Mutating a minibinder against RimM

The target is the bacterial ribosome maturation factor RimM.

Target sequence: MDMLAVGVVRRPHGVRGFLRVHSFSGEVEHLLRLREVRLRRDGKELSFAVEASRAADGGVLVKLRGLNSPEDARKLSGWEIWVPRDQAAPLREGEHYVADLCRCALVFQGSRVGEIRSVVEAGSGSLLEAVDPGGRTFLIPFVAEHVGEVNLAEGTVELKTPWLLP

Starting binder, 71 residues: MSSRRRELLRFRAPDENGEEEVEIVVNMADIPEEYLEFMINLHELFLQGKISRDSAILLLLGYIELARREQ

Predicted starting complex, target first:
Amino acid sequence: MDMLAVGVVRRPHGVRGFLRVHSFSGEVEHLLRLREVRLRRDGKELSFAVEASRAADGGVLVKLRGLNSPEDARKLSGWEIWVPRDQAAPLREGEHYVADLCRCALVFQGSRVGEIRSVVEAGSGSLLEAVDPGGRTFLIPFVAEHVGEVNLAEGTVELKTPWLLP
Amino acid sequence: MSSRRRELLRFRAPDENGEEEVEIVVNMADIPEEYLEFMINLHELFLQGKISRDSAILLLLGYIELARREQ
Repeated sequence: MDMLAVGVVRRPHGVRGFLRVHSFSGEVEHLLRLREVRLRRDGKELSFAVEASRAADGGVLVKLRGLNSPEDARKLSGWEIWVPRDQAAPLREGEHYVADLCRCALVFQGSRVGEIRSVVEAGSGSLLEAVDPGGRTFLIPFVAEHVGEVNLAEGTVELKTPWLLP
Repeated sequence: MSSRRRELLRFRAPDENGEEEVEIVVNMADIPEEYLEFMINLHELFLQGKISRDSAILLLLGYIELARREQ
């Protein structure tokens, strides 16, 4: 079963060890149902039982068993919550998992023009971070103005506006 | 850091309804040399109306974040 990152620990909340978790999808129900969280960062993995959770703006506040101070919680800032794909938020039409996009090539008029490496969050929107054949990094706003078909079976994302290329 | 004097790029336009003017100001001295040509071209496209305001803002903020990450 493929694992998928669904959120990231932002910062401690309060003094009792609660964590503020940002939801990548913006949905919270799949996070609120977790009885155990699997955290990953830099090739390391930790697991914790969930004592309590509640919705908060853009994510959840979570209390993990064994983390009882803001110092404990702060050590987990930047760690991502990973779940099996079937426990991720349901996708709406036009939505895609970041992990699926990061396996795709960027294509313009049938030619590969870059490889997608990540998704960058900027303000109220997202950009695809891609690398061209020369190794230069560039960004594509992930909106219909610039992005056409996403074909996960072929592993391609269509670029509409080639002037975004380096 | 370049010692060149560069003026600020201004991304100014009224909102869709004309009710509020939005301006983003970029200090080009803080932009790595590798992104400078792109930012100038982006600004020209914005002034010509060839890119949406939302896309221009997203690209601007995205490249600022990317530059910050590389430090």

All structures and binding effects described here are computed, not measured.

The first design makes L58F and L59F in the binder's second helix. Leu58 lies against the target's Ala122, Gly125, Leu127 and Pro141, and Leu59 against its Leu127, Leu139, Pro141 and Leu164. The variant is predicted to bind less avidly than the incumbent, the best design so far, which here is the starting binder. It has no reliable modelled placement. Two rigid rings may fit this hydrophobic patch poorly, though their effects cannot be separated.

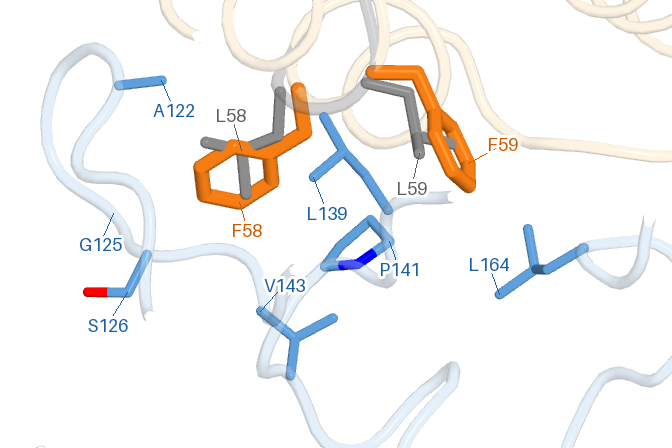
L58F and L59F near the target's Ala122, Leu139 and Pro141, with old side chains gray, new ones orange and target residues blue. These views use one predicted model apiece and draw its polar contacts as dashes; only those that persist from model to model count as bonds in the text.

Next come L59D and Y63E. Like Leu59, the binder's Tyr63 rests on the target's Leu139; it also touches Phe138 and hydrogen-bonds to the Leu139 backbone. Placed in the incumbent, the pair is predicted to shift binding unfavorably. No dependable pose emerges, plausibly because carboxylates are costly to strip of water and bury against nonpolar side chains.

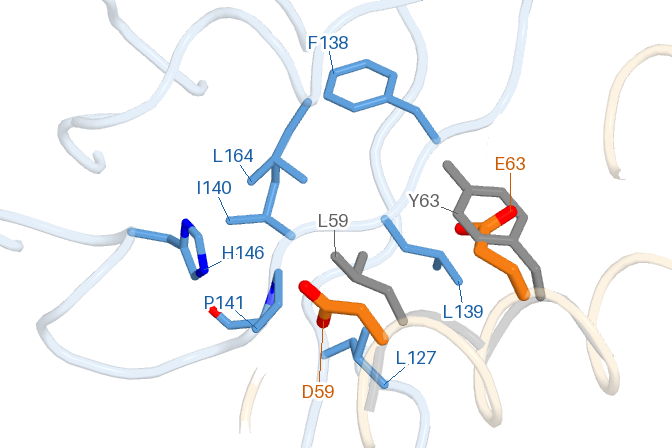
L59D and Y63E, laid onto the earlier pose, near the target's Phe138, Leu139 and Pro141.

L66F changes a leucine farther along the second helix that contacts the target's Leu139. Introduced into this binder, it is a predicted setback. The variant's position on the target is uncertain, so there are no trustworthy contacts to explain the loss.

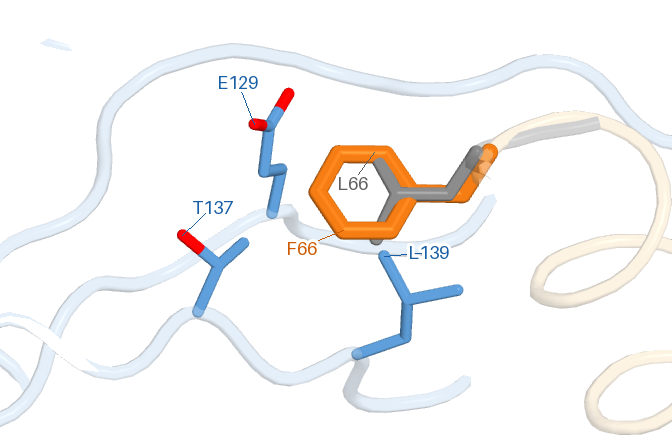
L66F beside the target's Glu129, Thr137 and Leu139.

R6G removes an arginine from a loop near the binder's N terminus, where it has no lasting contact with the target. This variant is predicted to bind more avidly than the incumbent and takes its place. Gly6 makes no contact either, so the interface does not explain the gain.

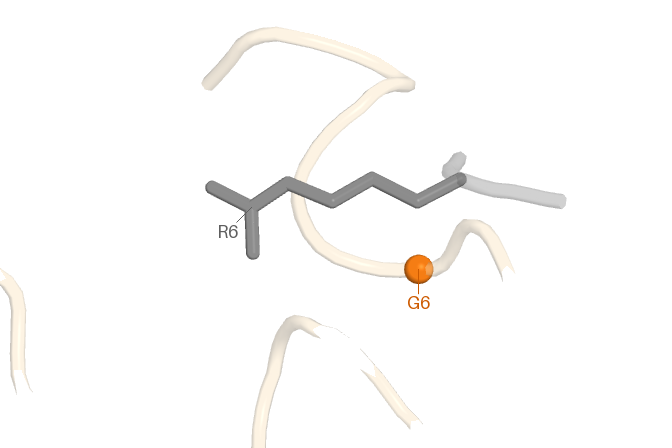
R6G, with no target residue close enough to draw.

L59Y and Y63S return to the two binder residues that share the target's Leu139. Together they are expected to leave binding about where it was, and the incumbent stays. Tyr59 keeps Leu139, Pro141 and Leu164 but loses Leu127, while Ser63 only grazes Leu139 and lacks the backbone hydrogen bond. The binder's Lys50 gains the target's Trp163 and its Leu66 gains Glu129, as Phe38, Ser55 and Leu58 lose some packing. These gains and losses may roughly cancel.

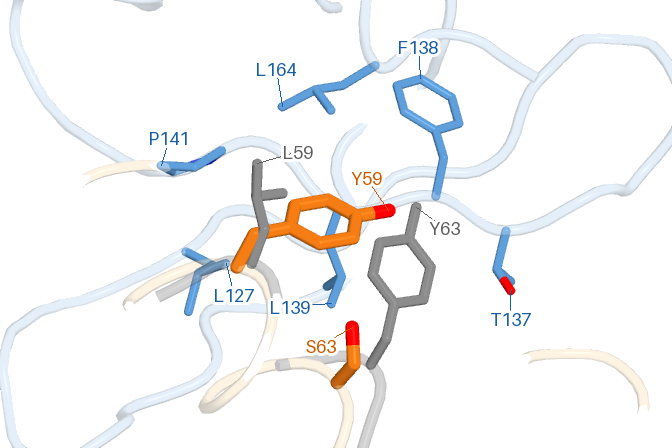
L59Y and Y63S near the target's Leu127, Leu139 and Pro141.

A related design pairs L59Y with Y63V, replacing the same leucine and tyrosine over the target's Leu139. The change is predicted to be neutral and is not kept. Tyr59 sits as in the previous design, and Val63 hardly reaches Leu139. With serine and valine giving similar results, the hydrogen bond from Tyr63 appears dispensable, at least when position 59 is tyrosine.

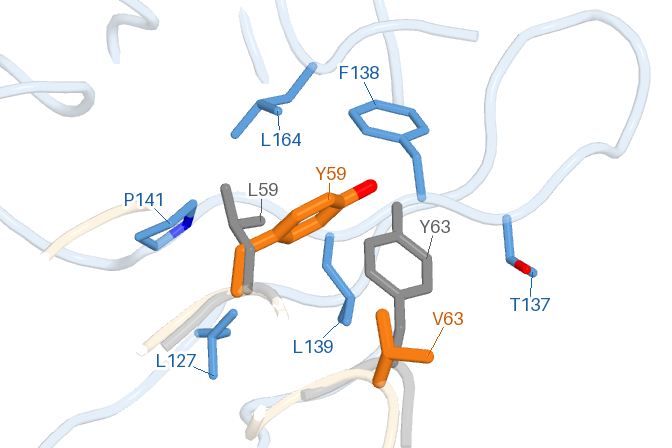
L59Y and Y63V near the target's Phe138, Leu139 and Leu164.

L59F now appears alone, replacing the leucine nestled among the target's Leu127, Leu139, Pro141 and Leu164. The variant is expected to bind far less avidly than the incumbent, and its placement is unresolved. Size alone cannot be the reason, since tyrosine was tolerated here. Both Tyr59 designs also shortened residue 63, one helical turn away, so a ring at 59 may need that room, although the tyrosine hydroxyl could also matter.

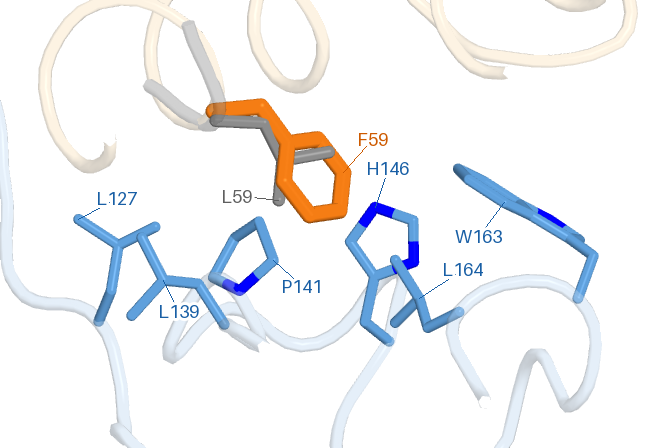
L59F among the target's Leu127, Leu139, Pro141 and Leu164.

S55K and R69Y alter opposite ends of the second helix. The binder's Ser55 hydrogen-bonds to the target's Glu145 and His146. Arg69, which began in a salt bridge with the target's Glu129, has no persistent partner in the incumbent. The pair shifts predicted binding very unfavorably, leaving no credible pose. Lysine might seem a good match for Glu145, but it is probably too long to reproduce serine's close hydrogen bonds. R69Y may share the blame.

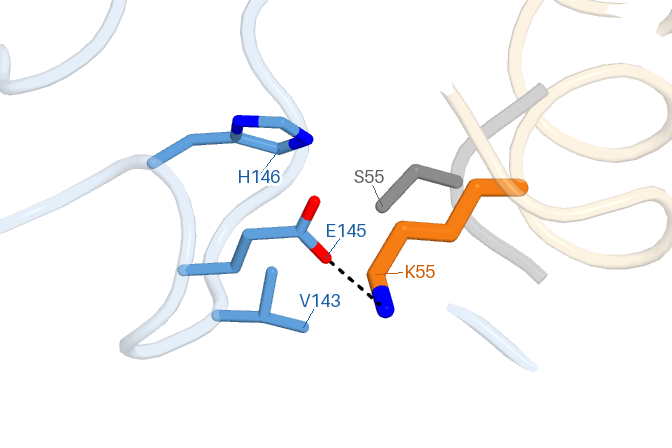
S55K beside the target's Val143, Glu145 and His146.

N17S changes a binder loop residue that does not engage the target. It is a neutral change for predicted binding and is left behind. Ser17 also stays clear, as one might expect when swapping small polar residues outside the interface.

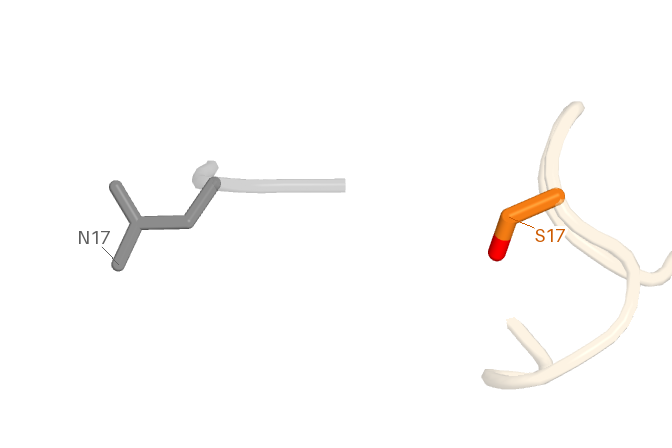
N17S, with the old binder laid onto the new pose and no target residue close enough to draw.

I51N falls in the loop between the binder's helices, where Ile51 leans on the target's Trp163. The variant is predicted to bind less avidly than the incumbent. Its docking is uncertain, but a polar amide is probably a poor substitute for branched hydrocarbon against an indole ring.

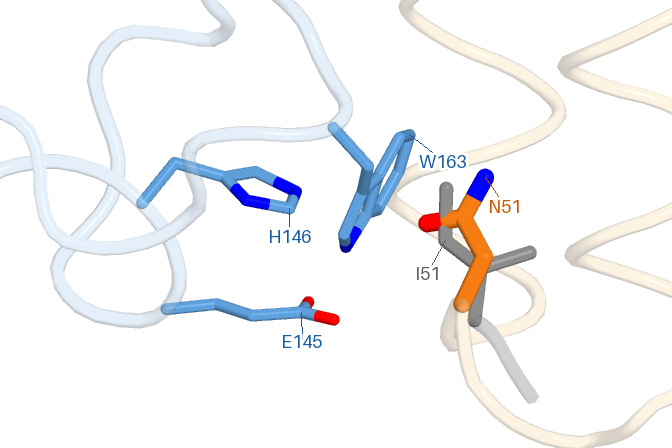
I51N near the target's Glu145, His146 and Trp163.

E44R and F46Y change two residues in the binder's first helix, neither in regular contact with the target. Placed in the incumbent, they shift predicted binding very favorably, and both are carried forward. The new side chains make no steady contacts themselves. Elsewhere, the binder's Tyr35 meets the target's Thr137, Glu37 forms a salt bridge with Arg136, and Phe38 leaves Leu164 and gains Arg136. The helix may be seated differently, but neither mutation can be credited alone.

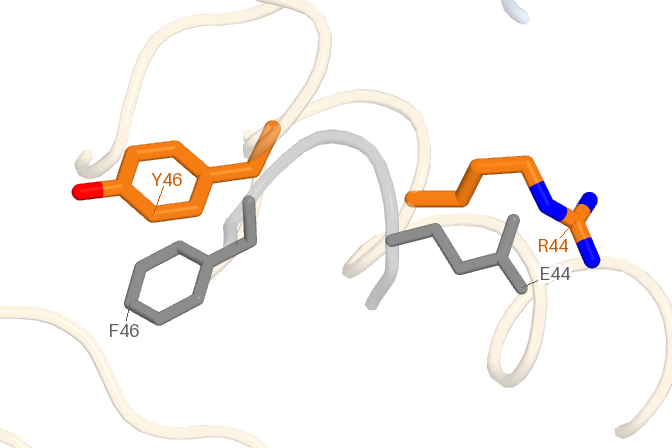
E44R and F46Y, with no target residue close enough to draw.

The next design combines S52D and L58R. The binder's Ser52 hydrogen-bonds to the target's Glu145 through both backbone and side chain, and Leu58 covers the patch around Leu127 and Pro141. The pair is a large predicted setback. The binder adopts a different pose, with Arg58 against Pro166 and Asp52 bonded to Thr137 but close to the like-charged Glu129. Repulsion from Glu145 and a charge on the hydrophobic patch could each disfavor the original arrangement.

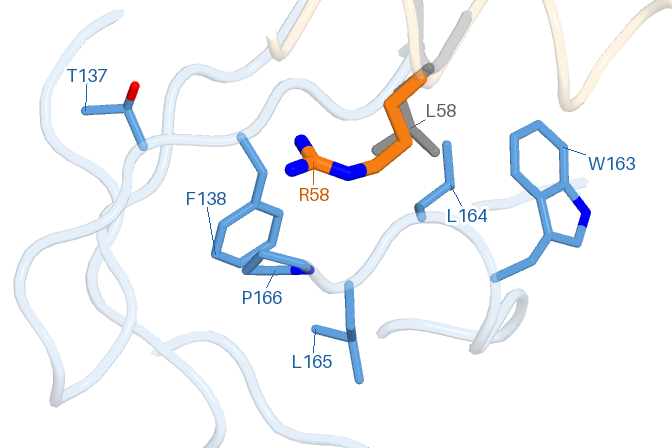
L58R, with the old binder laid onto the new pose, near the target's Trp163, Leu164 and Pro166.

L42R changes a first-helix leucine that originally lay on the target's Trp163 but now only brushes Leu164. The variant is expected to bind more avidly than the incumbent and replaces it. Arg42 packs against Leu164 and hydrogen-bonds to its backbone, which suggests that a long chain with a polar tip suits this edge of the site. The gain comes despite losing the Tyr35 contact, the Glu37 salt bridge and the packing of Tyr63 on the target's Phe138.

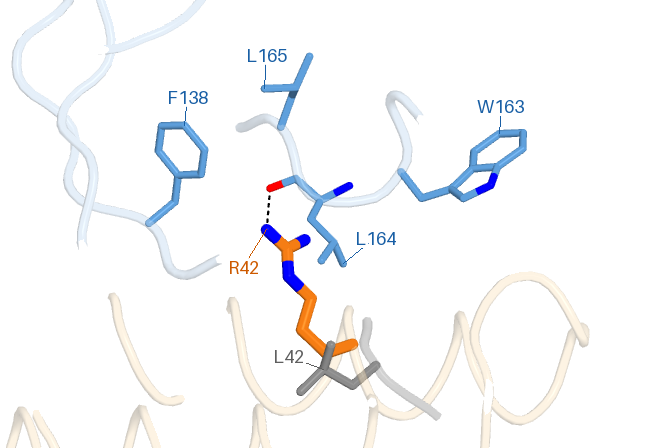
L42R beside the target's Phe138, Trp163 and Leu164.

F38A removes a binder ring that touches the target's Arg136, Phe138 and Pro166. It leaves predicted binding about where it was, and the incumbent keeps Phe38. Ala38 no longer reaches the target, so those contacts apparently contribute little. A residue can sit in an interface without holding it together.

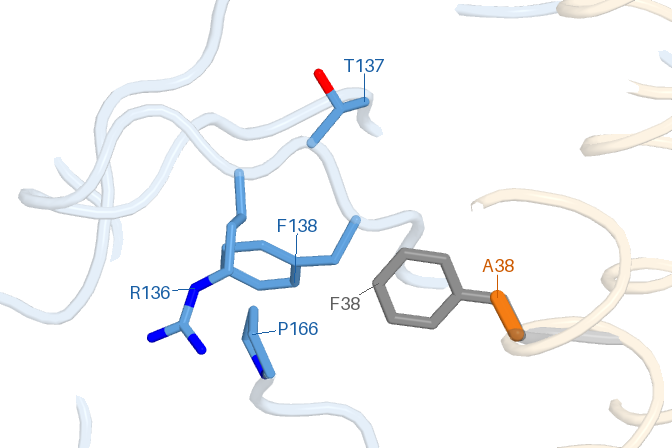
F38A near the target's Arg136, Phe138 and Pro166.

L61Y and L66N both lie in the second helix, where Leu61 skims the target's Ala122 and Leu66 contacts its Val120 and Leu139. Together they are a predicted setback. Tyr61 settles against Ala122, while Asn66 trades its nonpolar partners for a hydrogen bond to Glu129. The lost packing may outweigh both new contacts, though the mutations are not tested separately.

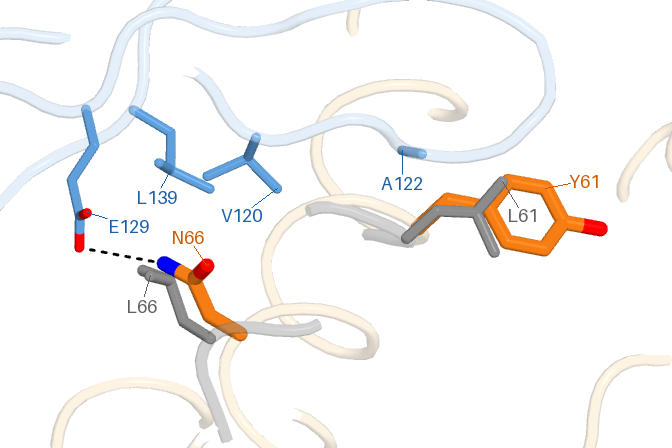
L61Y and L66N, with the old binder laid onto the new pose, near the target's Val120, Ala122, Glu129 and Leu139.

L58D and L66F replace two binder leucines, the first on the target's Gly125, Leu127 and Pro141, the second on its Val120 and Leu139. The variant is predicted to bind less avidly than the incumbent. Asp58 abandons the hydrophobic patch for Gly123 and hydrogen bonds with Ser124. Phe66 keeps the leucine's partners and adds Glu129 and Thr137, while the binder's Glu65 loses Val120. Uncovering Leu127 and Pro141 is a plausible cost, but L66F was also unfavorable alone, so its extra contacts need not help.

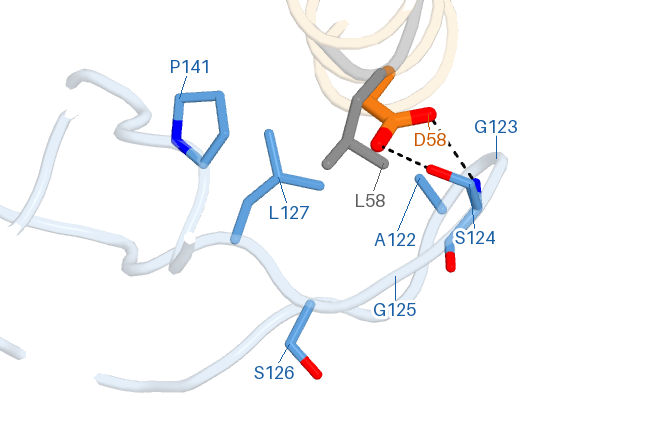
L58D near the target's Ser124, Leu127 and Pro141.

H43W enlarges a first-helix residue with no stable target contact. It is expected to leave binding essentially unchanged and is not adopted. Trp43 also stays off the target, which probably explains the small effect, although the binder's Ile51 picks up a contact with Leu164.

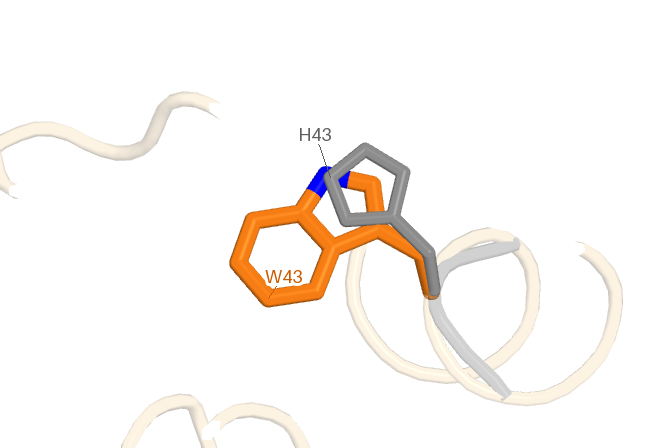
H43W, with no target residue close enough to draw.

E65P and R69Y sit late in the second helix. Glu65 rests on the target's Val120, and Arg69 lightly touches its Val119, Val120 and Glu121. The pair is a large predicted setback. Neither new residue holds on to the target, and the return of the binder's Glu37 salt bridge to Arg136 does not compensate. Proline lacks a backbone NH and probably disrupts the helix, but R69Y now features in two large losses and cannot be cleared.

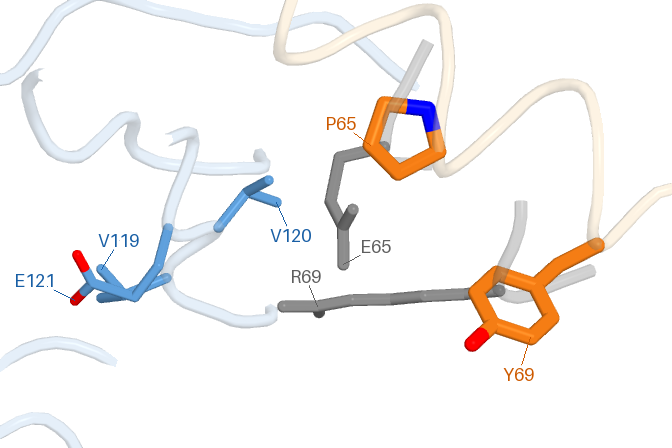
E65P and R69Y near the target's Val119, Val120 and Glu121.

The best design overall carries R6G, L42R, E44R and F46Y. It has a confidently modelled interface and is predicted to bind far better than the starting binder.

Final sequence: MSSRRGELLRFRAPDENGEEEVEIVVNMADIPEEYLEFMINRHRLYLQGKISRDSAILLLLGYIELARREQ

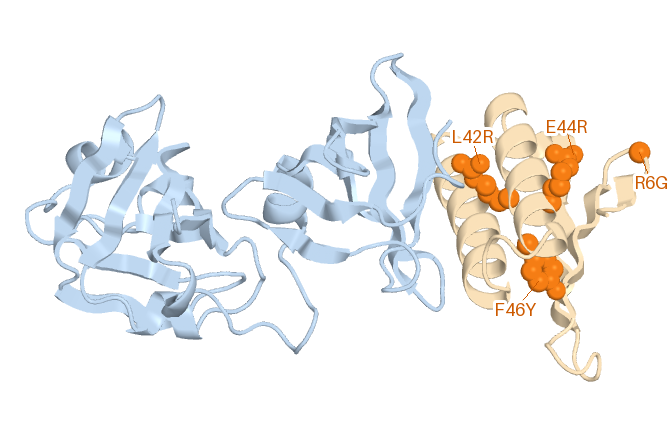
The final complex, with the target pale blue, the binder pale orange and side chains that differ from the start as orange spheres.

The predictions favor a binder whose second helix lays leucines at 58, 59 and 66 across the target's Val120, Leu127, Leu139, Pro141 and Leu164. Tyr63 adds a backbone hydrogen bond, though a smaller residue is tolerated there alongside Tyr59. Small serines at binder positions 52 and 55 suit the target's Glu145 and His146, and nonpolar Ile51 joins Leu45 on its Trp163. At the edge, arginine at 42 is favored for reaching the Leu164 backbone, whereas the ring at 38 is optional. Gly6 and the Arg44 and Tyr46 pair are also favored without steady contacts of their own.

The predictions disfavor phenylalanine at 59 or 66 and asparagine at 51. With the caution that they were tested only in pairs, they also argue against charges at 52, 55, 58, 59 or 63, asparagine at 66, proline at 65 and tyrosine at 69. Above all, they favor keeping the target's hydrophobic patch covered over trading that packing for new hydrogen bonds.